# Swaps in an antibody Fv against a winged helix-turn-helix regulator

The target is a winged helix-turn-helix transcriptional regulator from Actinomycetota, possibly a single domain of it.

Target sequence: MGPHRDPHSDAVFRALADPTRRRVLELLRDGERPVADLVAACATTQPAMSQHLRTLREAGLAQYRQDGRRRLYRIEEAPLHEVMAWLMRYDGGSPRR

Starting Fv, with heavy (HC) and light (LC) chains each numbered sequentially: VH: EVQLVQSGAEVKKPGESLKISCKGSGYTFTDYEMHWVRQAPGQRLEWMGSINTDTGKPAYNQKFKDRFVFSLDTSVSTAYLQISSLKAEDTAVYYCARGDDGPLDYWGQGTTVTVSS VL: DIQMTQSPSSVSASVGDRVTITCSASQGSDGILNWYQQKPGKAPKLLIYHADTLQSGVPSRFSGSGSGTDFTLTISSLQPEDFATYYCQYEDNGAITFGGGTKLEIK

Co-folded model of the target and the binder:
């Protein structure tokens, strides 16, 4: 787990800009899921899903653990919290800091 | 018929640079990671790193974070390895290999690089 | 980082022999182990992935087993085309480590 010292990292924003990756994050909110479930739910191929999941890992938004032959993915919310904190500084009517 | 075809052998002097290409065909290029593996004469296989072929973001083995640059041109389904400030110890065969979360199921033929004075 | 110890480093065997090659990880982890064959002057070829699954087109005399830290590649009846160098490969969280290799030679 690397430190997230850049809360407005381009990697996070690029990862979120794709609708399939946003769907994956929604699916992971309820707990860990194997890649096969994500493939089925997003109507994509396994190799394409694996690249989406790598993009999410690169952004720090997902991690996995190995369970036999399955990779069980989970969401990592820390980069989202950093982006949210940054966005709230520009909340309408709030004093600047 | 998945194929990875690499550029030809290179003979170089210390301090020069080179760029190896690896062209993939027979599959959707951006669906698979591309890996680079080095093998010095008589030595083991050595993983150099990989690149996300959709985003272009590389991940380097720490040993190879300096002087080695992975890049892509997805319009022609090609990955590149650039080596700068060549040293004699860079003499090796360099392979590209396609990966899907671990196993490297298809490999290029290798590019032999010789660095000598 | 996890290091892979592959043994033996070389083995001499005759056609028809049963050959066993081992790889051990320096620590237990949830990573994945794969096996490759490399003939002189050629690129490596994937033989077995996920410890025990044969890659398409690989003869059934090759088999893999193991979990955790200890893994085995077995060739049940050695053929002339099997004389090569064999590598294990461990993958953990995107990082790959190769074993030192086992050179399988004709006796």
């Amino acid at each position: 787990m690397g430190p997230h010292r850049d809360p407005h990292s381009d990697a996070v924003f690029r990862a979120l800009a794709d609708p399939t990756r946003r769907r994956v994050l929604e699916l992971l909110r309820d707990g860990e899921r194997p890649v096969a479930d994500l493939v089925a739910a997003c109507a994509t191929t396994q190799p394409a899903m694996s690249q989406h999941l790598r993009t999410l890992r690169e952004a720090g938004l997902a991690q996995y653990r190995q369970d036999g032959r399955r990779r069980l993915y989970r969401i990592e919310e820390a980069p989202l919290h950093e982006v949210m904190a940054w966005l709230m500084r520009y909340d309408g009517g709030s004093p600047r800091r | 018929e998945v194929q990875l075809v690499q550029s030809g052998a290179e003979v170089k002097k210390p301090g020069e640079s080179l760029k190896i290409s690896c062209k993939g065909s027979g599959y959707t290029f951006t669906d698979y990671e591309m890996h680079w593996v080095r093998q010095a004469p008589g030595q083991r296989l050595e993983w150099m790193g990989s690149i996300n072929t959709d985003t272009g973001k590389p991940a380097y083995n720490q040993k190879f974070k300096d002087r080695f640059v992975f890049s892509l041109d997805t319009s022609v389904s090609t990955a590149y390895l650039q080596i700068s400030s060549l040293k004699a110890e860079d003499t090796a065969v360099y392979y590209c290999a396609r990966g899907d979360d671990g196993p490297l199921d298809y490999w290029g033929q290798g590019t032999t690089v010789t660095v000598s004075s | 980082d996890i290091q892979m110890t592959q043994s033996p480093s070389s083995v001499s065997a005759s056609v028809g022999d049963r050959v066993t090659i081992t790889c051990s990880a320096s620590q237990g982890s949830d990573g994945i182990l794969n096996w490759y064959q490399q003939k002189p002057g050629k690129a490596p070829k994937l033989l077995i992935y996920h410890a025990d699954t044969l890659q398409s087109g690989v003869p059934s005399r090759f088999s893999g087993s193991g979990s955790g830290t200890d893994f085995t590649l077995t060739i049940s009846s050695l053929q002339p085309e099997d004389f090569a160098t064999y590598y294990c490969q461990y993958e953990d969280n995107g990082a790959i480590t190769f074993g030192g290799g086992t050179k399988l030679e004709i006796k």

All structures and binding effects described here come from computation, not from experiment.

## HC D100P, LC I32T+N93T

Problem: How does this mutant compare with the starting Fv, the initial template?

Solution: It is predicted to bind worse. In the template, HC Asp100 hydrogen-bonds to target Gln46 and Ser50, LC Ile32 rests against target Gln66, and LC Asn93 makes a backbone hydrogen bond to target Tyr64. Proline cannot replace aspartate's bonds, but the mutant has no reliable pose and no swap is isolated.

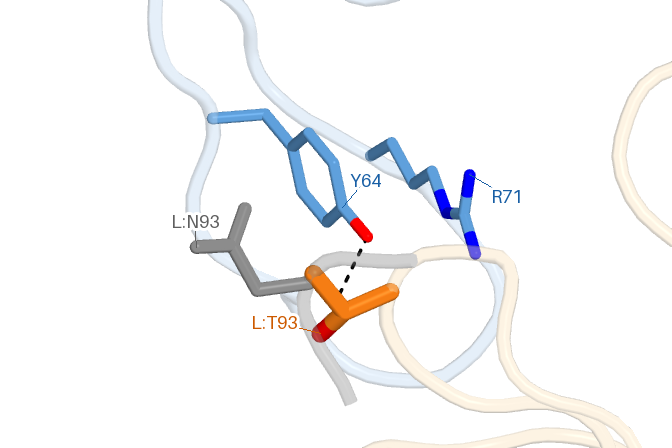
LC N93T is shown near target Tyr64 and Arg71, with the old side chain gray, the new one orange and target residues blue. In every panel, a dashed line is a polar contact in that particular model; the text follows the consensus of the predictions, so the two can differ.

## HC Y32D

Problem: What does aspartate do at this CDR-H1 position?

Solution: Computed binding goes down sharply. HC Tyr32 lies against target Pro47, and the mutant finds no dependable pose. A small, charged group is probably a poor substitute for a ring beside nonpolar proline.

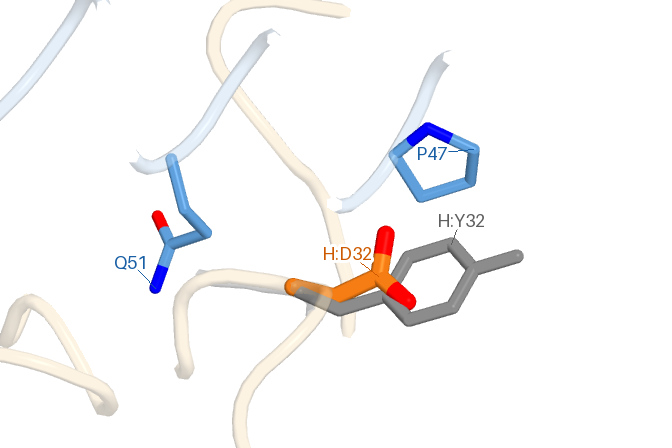
HC Y32D is overlaid on the template's pose, near target Pro47 and Gln51.

## HC D31G

Problem: What happens when the neighboring CDR-H1 residue becomes glycine?

Solution: The mutant scores far below the template. HC Asp31 sits against target Pro47 and Ala48. Glycine may give up that packing and loosen the loop, though its placement is uncertain.

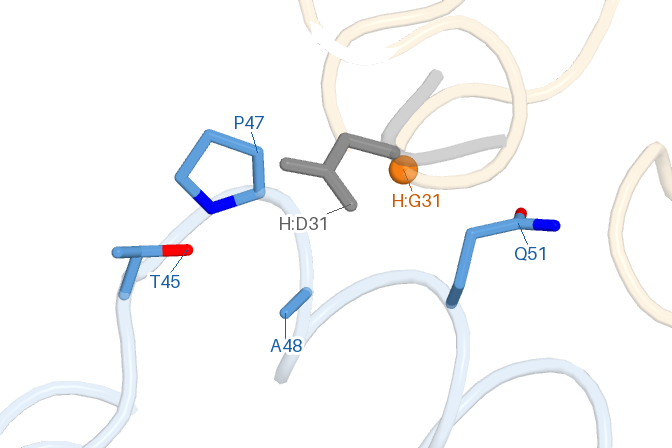
HC D31G is shown with target Thr45, Pro47, Ala48 and Gln51.

## HC N52D

Problem: How does turning this CDR-H2 amide into an acid affect binding?

Solution: It is predicted to weaken binding greatly, leaving no trustworthy pose. HC Asn52 hydrogen-bonds to target Gln51, Thr55 and Glu58, and packs against Arg54 and Glu58. Aspartate keeps the shape but cannot donate a side-chain hydrogen bond, and probably repels Glu58.

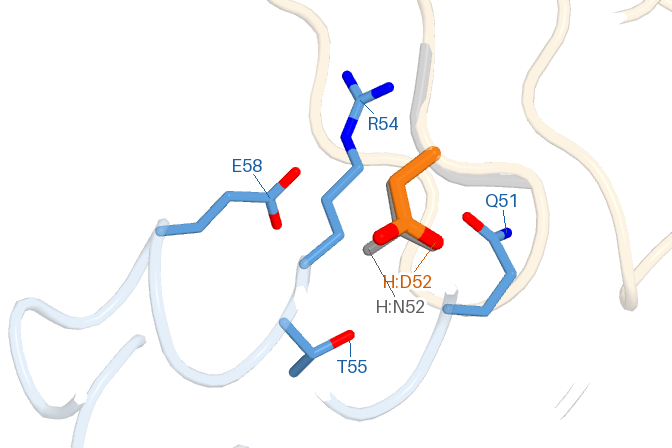
HC N52D is superimposed on the template's pose, beside target Gln51, Arg54, Thr55 and Glu58.

## HC Y32A+T53S, LC D52Y

Problem: What follows from these swaps in CDR-H1, CDR-H2 and CDR-L2?

Solution: The mutant underperforms badly in silico. The original residues meet the target as follows: HC Tyr32 covers Pro47, HC Thr53 hydrogen-bonds to Gln51, and LC Asp52 forms a salt bridge with Arg69. Losing the ring may matter, as Y32D suggests, but no clear pose emerges.

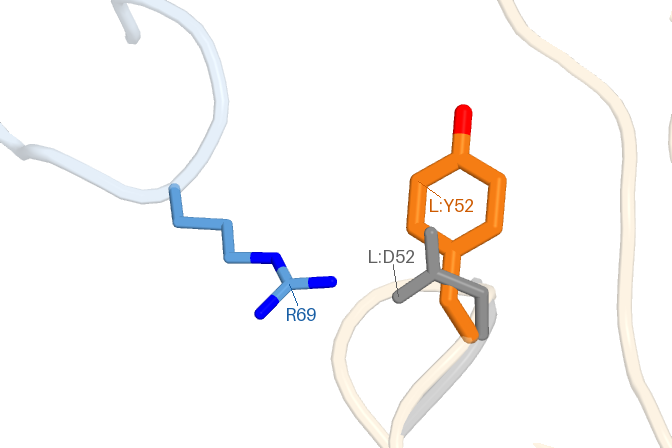
LC D52Y is laid onto the template's pose, near target Arg69.

## HC T53L, LC D30N+N93T

Problem: How does a CDR-H2 leucine fare alongside polar light-chain swaps?

Solution: Computed binding drops steeply. Leucine lacks the hydroxyl that HC Thr53 offers target Gln51. LC Asp30's packing on target Gln66 and LC Asn93's bond to target Tyr64 are also at stake, but the uncertain pose leaves the cause open.

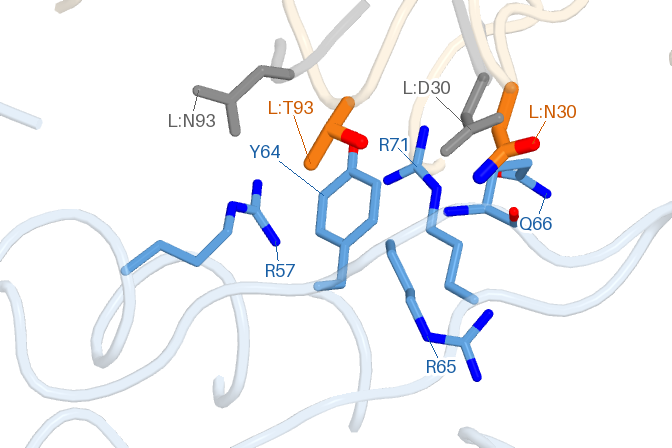
LC N93T and D30N are overlaid on the template's pose, with target Arg57, Tyr64, Arg65, Gln66 and Arg71.

## HC D100V+D101W

Problem: What if both CDR-H3 aspartates become hydrophobic?

Solution: The mutant is predicted to bind worse, and its pose is unresolved. HC Asp100 bonds to target Gln46 and Ser50. HC Asp101 bonds to target Ser50 and engages Arg71 through packing, a backbone hydrogen bond and a salt bridge. Removing that charge pairing plausibly contributes.

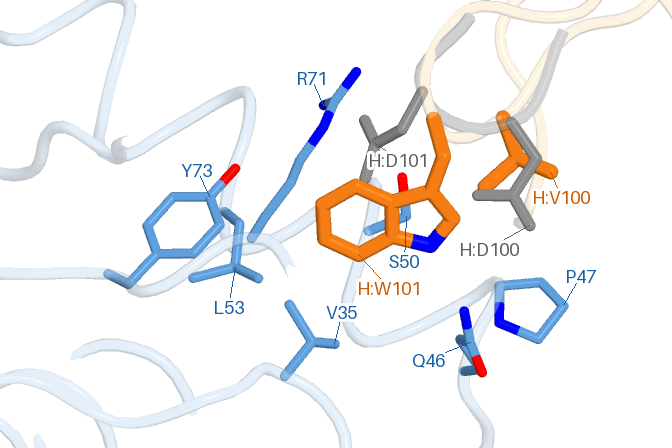
HC D101W and D100V appear among target Val35, Gln46, Pro47, Ser50, Leu53, Arg71 and Tyr73.

## HC D31N+Y32F+N52R

Problem: How do conservative CDR-H1 swaps combine with a CDR-H2 arginine?

Solution: They score far below the template, with no convincing pose. HC Asp31 and Tyr32 normally cover target Pro47 and Ala48. Arginine may be too long for HC Asn52's hydrogen-bonding site and could repel target Arg54, though it is not tested alone.

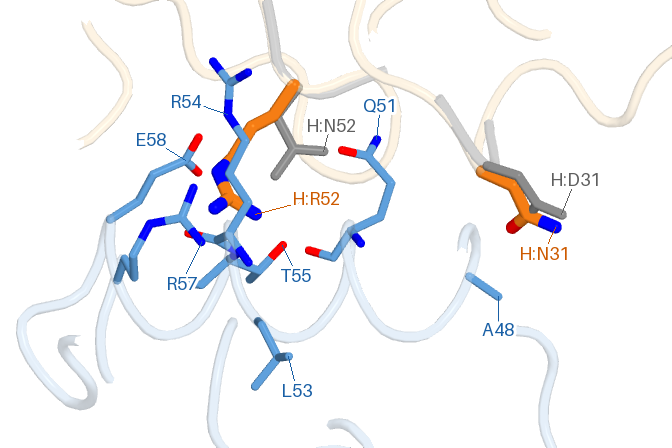
HC N52R and D31N are placed on the template's pose, near target Ala48, Gln51, Leu53, Arg54, Thr55, Arg57 and Glu58.

## HC D100Y

Problem: What does tyrosine do at this CDR-H3 position?

Solution: It is predicted to strengthen binding greatly, and the mutant becomes the template. HC Asp100's hydrogen bonds to target Gln46 and Ser50 give way to packing across Gln46, Pro47 and Ser50. A broad ring seems to suit this helical patch better than a charge. The gain comes despite HC Lys57 losing its bond to the target Glu58 backbone.

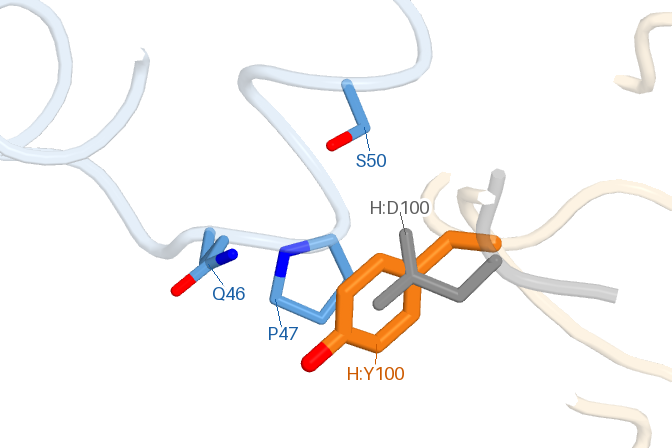
HC D100Y is shown with target Gln46, Pro47 and Ser50.

## LC D52L

Problem: What is the effect of leucine in CDR-L2?

Solution: Computed binding is essentially unchanged, and the template stays. LC Asp52's salt bridge to target Arg69 becomes a glancing contact. That charge pair, on a target loop, apparently adds little, perhaps because water competes for it.

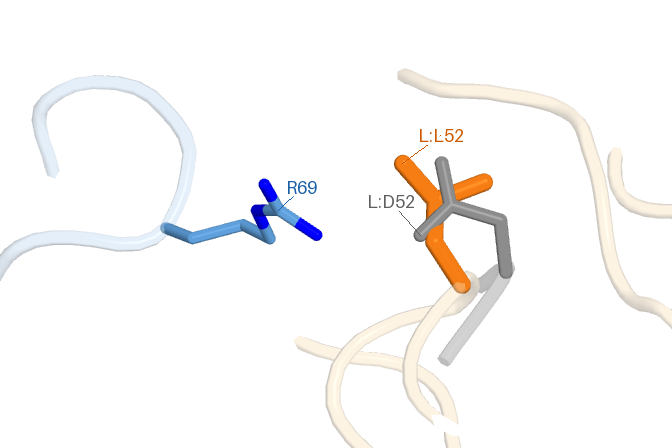
LC D52L is shown beside target Arg69.

## HC K57L, LC D30N

Problem: What happens when each chain loses a charge?

Solution: The mutant outperforms in silico and takes over as the template. HC Leu57 packs against target Glu58 as lysine did, and LC Asn30 only grazes target Gln66, as aspartate did. These contacts do not explain the gain, and neither swap can claim it alone.

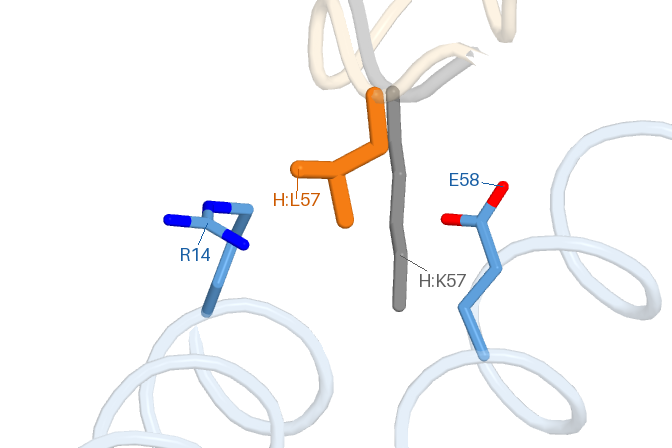
HC K57L is shown with target Arg14 and Glu58.

## HC I51G+N52A, LC N93T

Problem: How does shrinking adjacent CDR-H2 residues combine with a CDR-L3 threonine?

Solution: The mutant is predicted to bind much worse. HC Ala52 loses asparagine's bonds to target Thr55 and Glu58 and lands on Pro47 as the pose shifts. HC Gly51 brushes target Gln51 instead of Arg54, and LC Thr93 lacks the bond to target Tyr64. HC Glu33 finds new partners, but several CDR-H1 contacts vanish. HC Asn52 may help hold the original orientation.

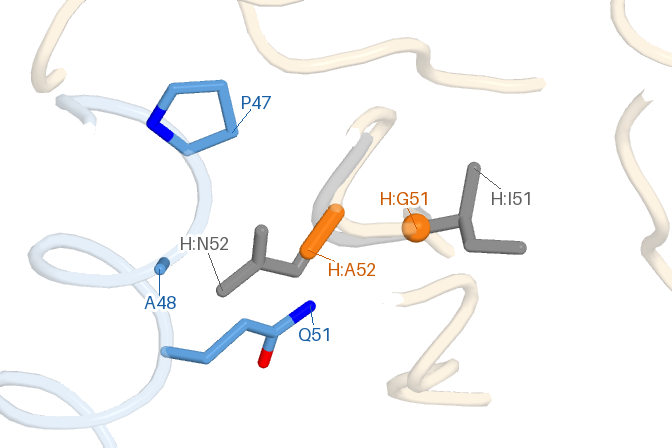
HC N52A and I51G are shown near target Pro47, Ala48 and Gln51, with the old binder laid onto the new pose.

## LC N30S+E91Y

Problem: What do serine in CDR-L1 and tyrosine in CDR-L3 do together?

Solution: Computed binding goes down. LC Ser30 makes fuller contact with target Gln66, but LC Tyr91 merely packs against target Arg71 where glutamate formed a salt bridge. LC Thr53 also loses its hydrogen bond to target Arg69. The missing charge beside Arg71 is a likely contributor.

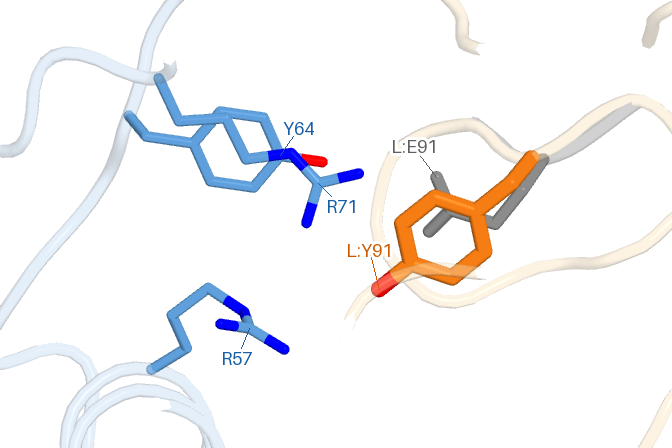
LC E91Y is shown with target Arg57, Tyr64 and Arg71.

## HC D54E, LC I32V+D92E

Problem: What comes of lengthening two acids and trimming an isoleucine?

Solution: The mutant scores above the template and replaces it. HC Glu54 keeps the salt bridge to target Arg21, although it approaches the like-charged Asp18. LC Val32 still rests on target Gln66, and LC Glu92 newly skims Tyr64. HC Leu57 moves from target Glu58 to Arg14. Small adjustments in fit may add up, but none is isolated.

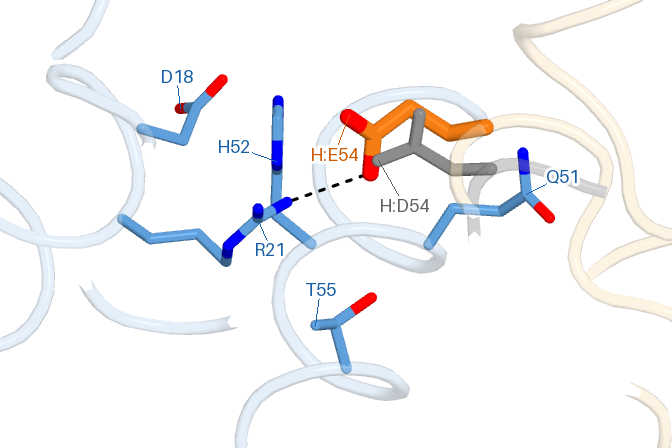
HC D54E is shown with target Asp18, Arg21, Gln51, His52 and Thr55.

## HC D31N+Y32L+Y100H

Problem: How does the template respond to these CDR-H1 and CDR-H3 swaps?

Solution: It is predicted to bind worse. HC Asn31 keeps target Ala48 but lacks the hydrogen bond that Asp31 now makes to target Thr45. HC Leu32 and His100 touch the same target residues as the tyrosines, perhaps with less surface. HC Glu33 and Thr53 each lose a contact with target Gln51, while HC Asn52 and Leu57 regain Glu58.

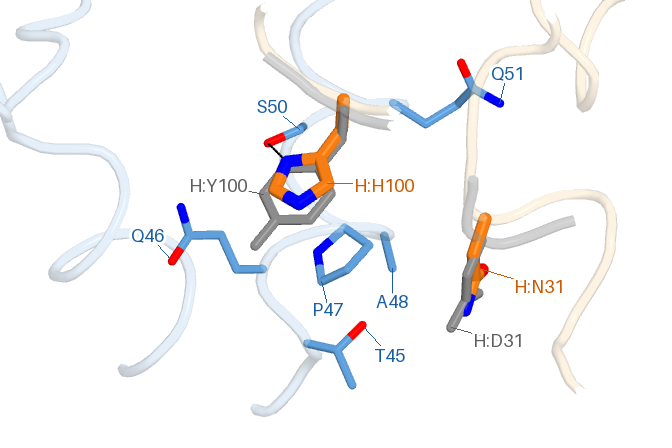
HC Y100H and D31N appear with target Thr45, Gln46, Pro47, Ala48, Ser50 and Gln51.

## HC Y100D

Problem: What does restoring aspartate do in the current template?

Solution: The reversal is predicted to weaken binding. HC Asp100 recovers its hydrogen bonds to target Gln46 and Ser50 and touches Pro47, as does HC Asp31. These evidently fail to match the ring's broad packing, possibly because burying a charge costs energy.

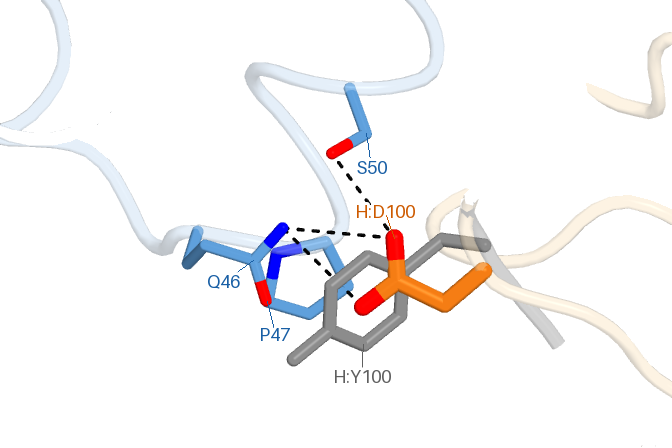
HC Y100D is shown beside target Gln46, Pro47 and Ser50.

## HC Y100M+D101S, LC T53K

Problem: What results from these CDR-H3 swaps plus a CDR-L2 lysine?

Solution: Computed binding falls a long way. HC Met100 covers target Gln46 and Pro47 but not Ser50. HC Ser101 loses the bond to target Ser50 and the salt bridge to Arg71. LC Lys53 drops threonine's bond to target Arg69, which it may repel. HC Asp31's bond to target Thr45 also goes, so the cost may be shared.

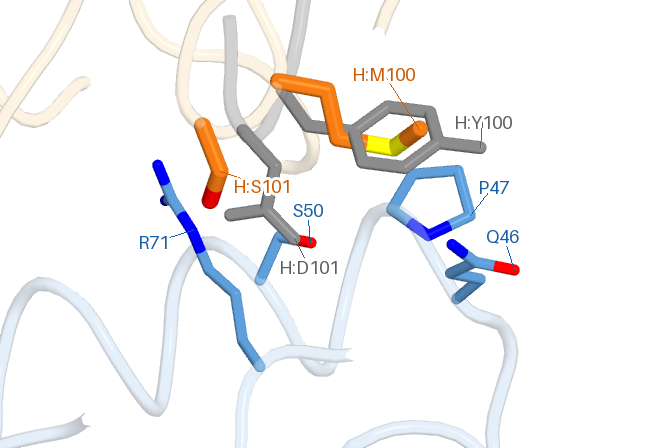
HC Y100M and D101S are shown with target Gln46, Pro47, Ser50 and Arg71.

## HC Y32H+S50A, LC D52E

Problem: How do these modest changes in side-chain size play out?

Solution: The mutant underperforms heavily in silico. HC His32 still meets target Pro47, but HC Ala50 cannot keep serine's hydrogen bond to target Arg54, and LC Glu52 loses the bridge to Arg69. HC Asn52 trades target Arg54 for Gln51, while HC Asp31 and Glu33 lose Thr45 and Gln51, respectively. Since LC D52L is neutral, the heavy-chain swaps seem likelier causes.

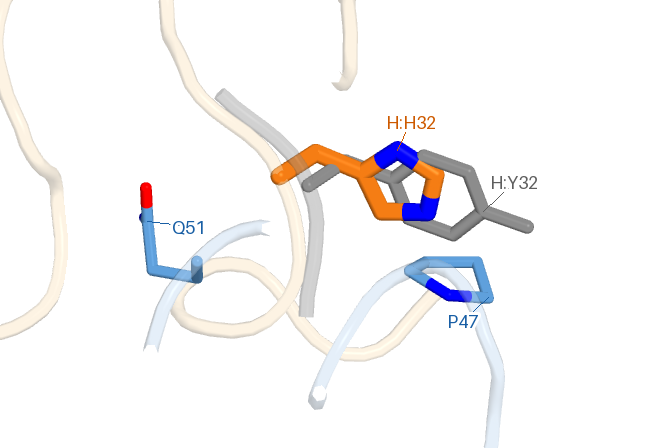
HC Y32H is shown with target Pro47 and Gln51.

## The resulting Fv

The best design carries HC D54E+K57L+D100Y and LC D30N+I32V+D92E. It is predicted to bind much better than the starting Fv, with a confidently modelled interface.

Final sequence: VH: EVQLVQSGAEVKKPGESLKISCKGSGYTFTDYEMHWVRQAPGQRLEWMGSINTETGLPAYNQKFKDRFVFSLDTSVSTAYLQISSLKAEDTAVYYCARGYDGPLDYWGQGTTVTVSS VL: DIQMTQSPSSVSASVGDRVTITCSASQGSNGVLNWYQQKPGKAPKLLIYHADTLQSGVPSRFSGSGSGTDFTLTISSLQPEDFATYYCQYEENGAITFGGGTKLEIK

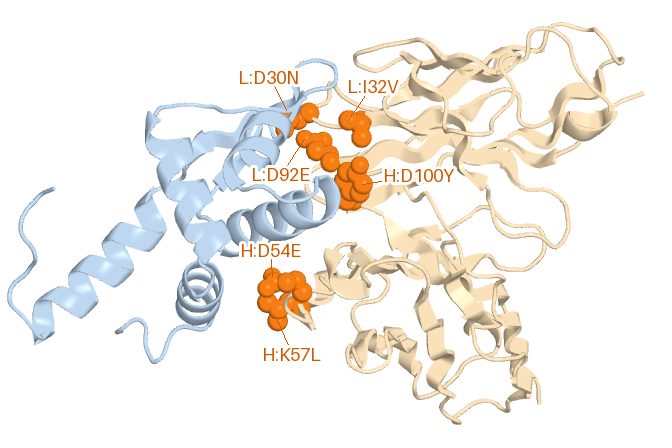
The final complex shows the target in pale blue and the binder in pale orange, with side chains that differ from the start as orange spheres.

## What this target wants

The predictions favor broad packing around target Pro47. Tyrosine at HC 100 is the best-supported gain, outperforming aspartate in both directions of the swap. HC Tyr32 and Asp31 complete the patch, and every mutant changing either scores lower.

Along target Gln51 to Glu58, they favor well-placed polar groups: HC Asn52 at Thr55, HC Thr53 at Gln51, and HC Ser50 and Glu33 at Arg54. They also favor acids facing target Arg71, from HC Asp101 and LC Glu91, although these are only replaced in combination. An acid at HC 54 pairs with target Arg21 before and after its swap, whereas LC Asp52's bridge to Arg69 appears dispensable.

At the edges, the final model places HC Leu57 against target Arg14, LC Val32 against Gln66, and LC Asn30 in hydrogen bonds with the Tyr64 and Gln66 backbone. Their individual value is unknown.

The clearest things to avoid, by these predictions, are glycine at HC 31 and aspartate at HC 32, 52 or 100. Removing the acids that face target Arg71 also looks costly.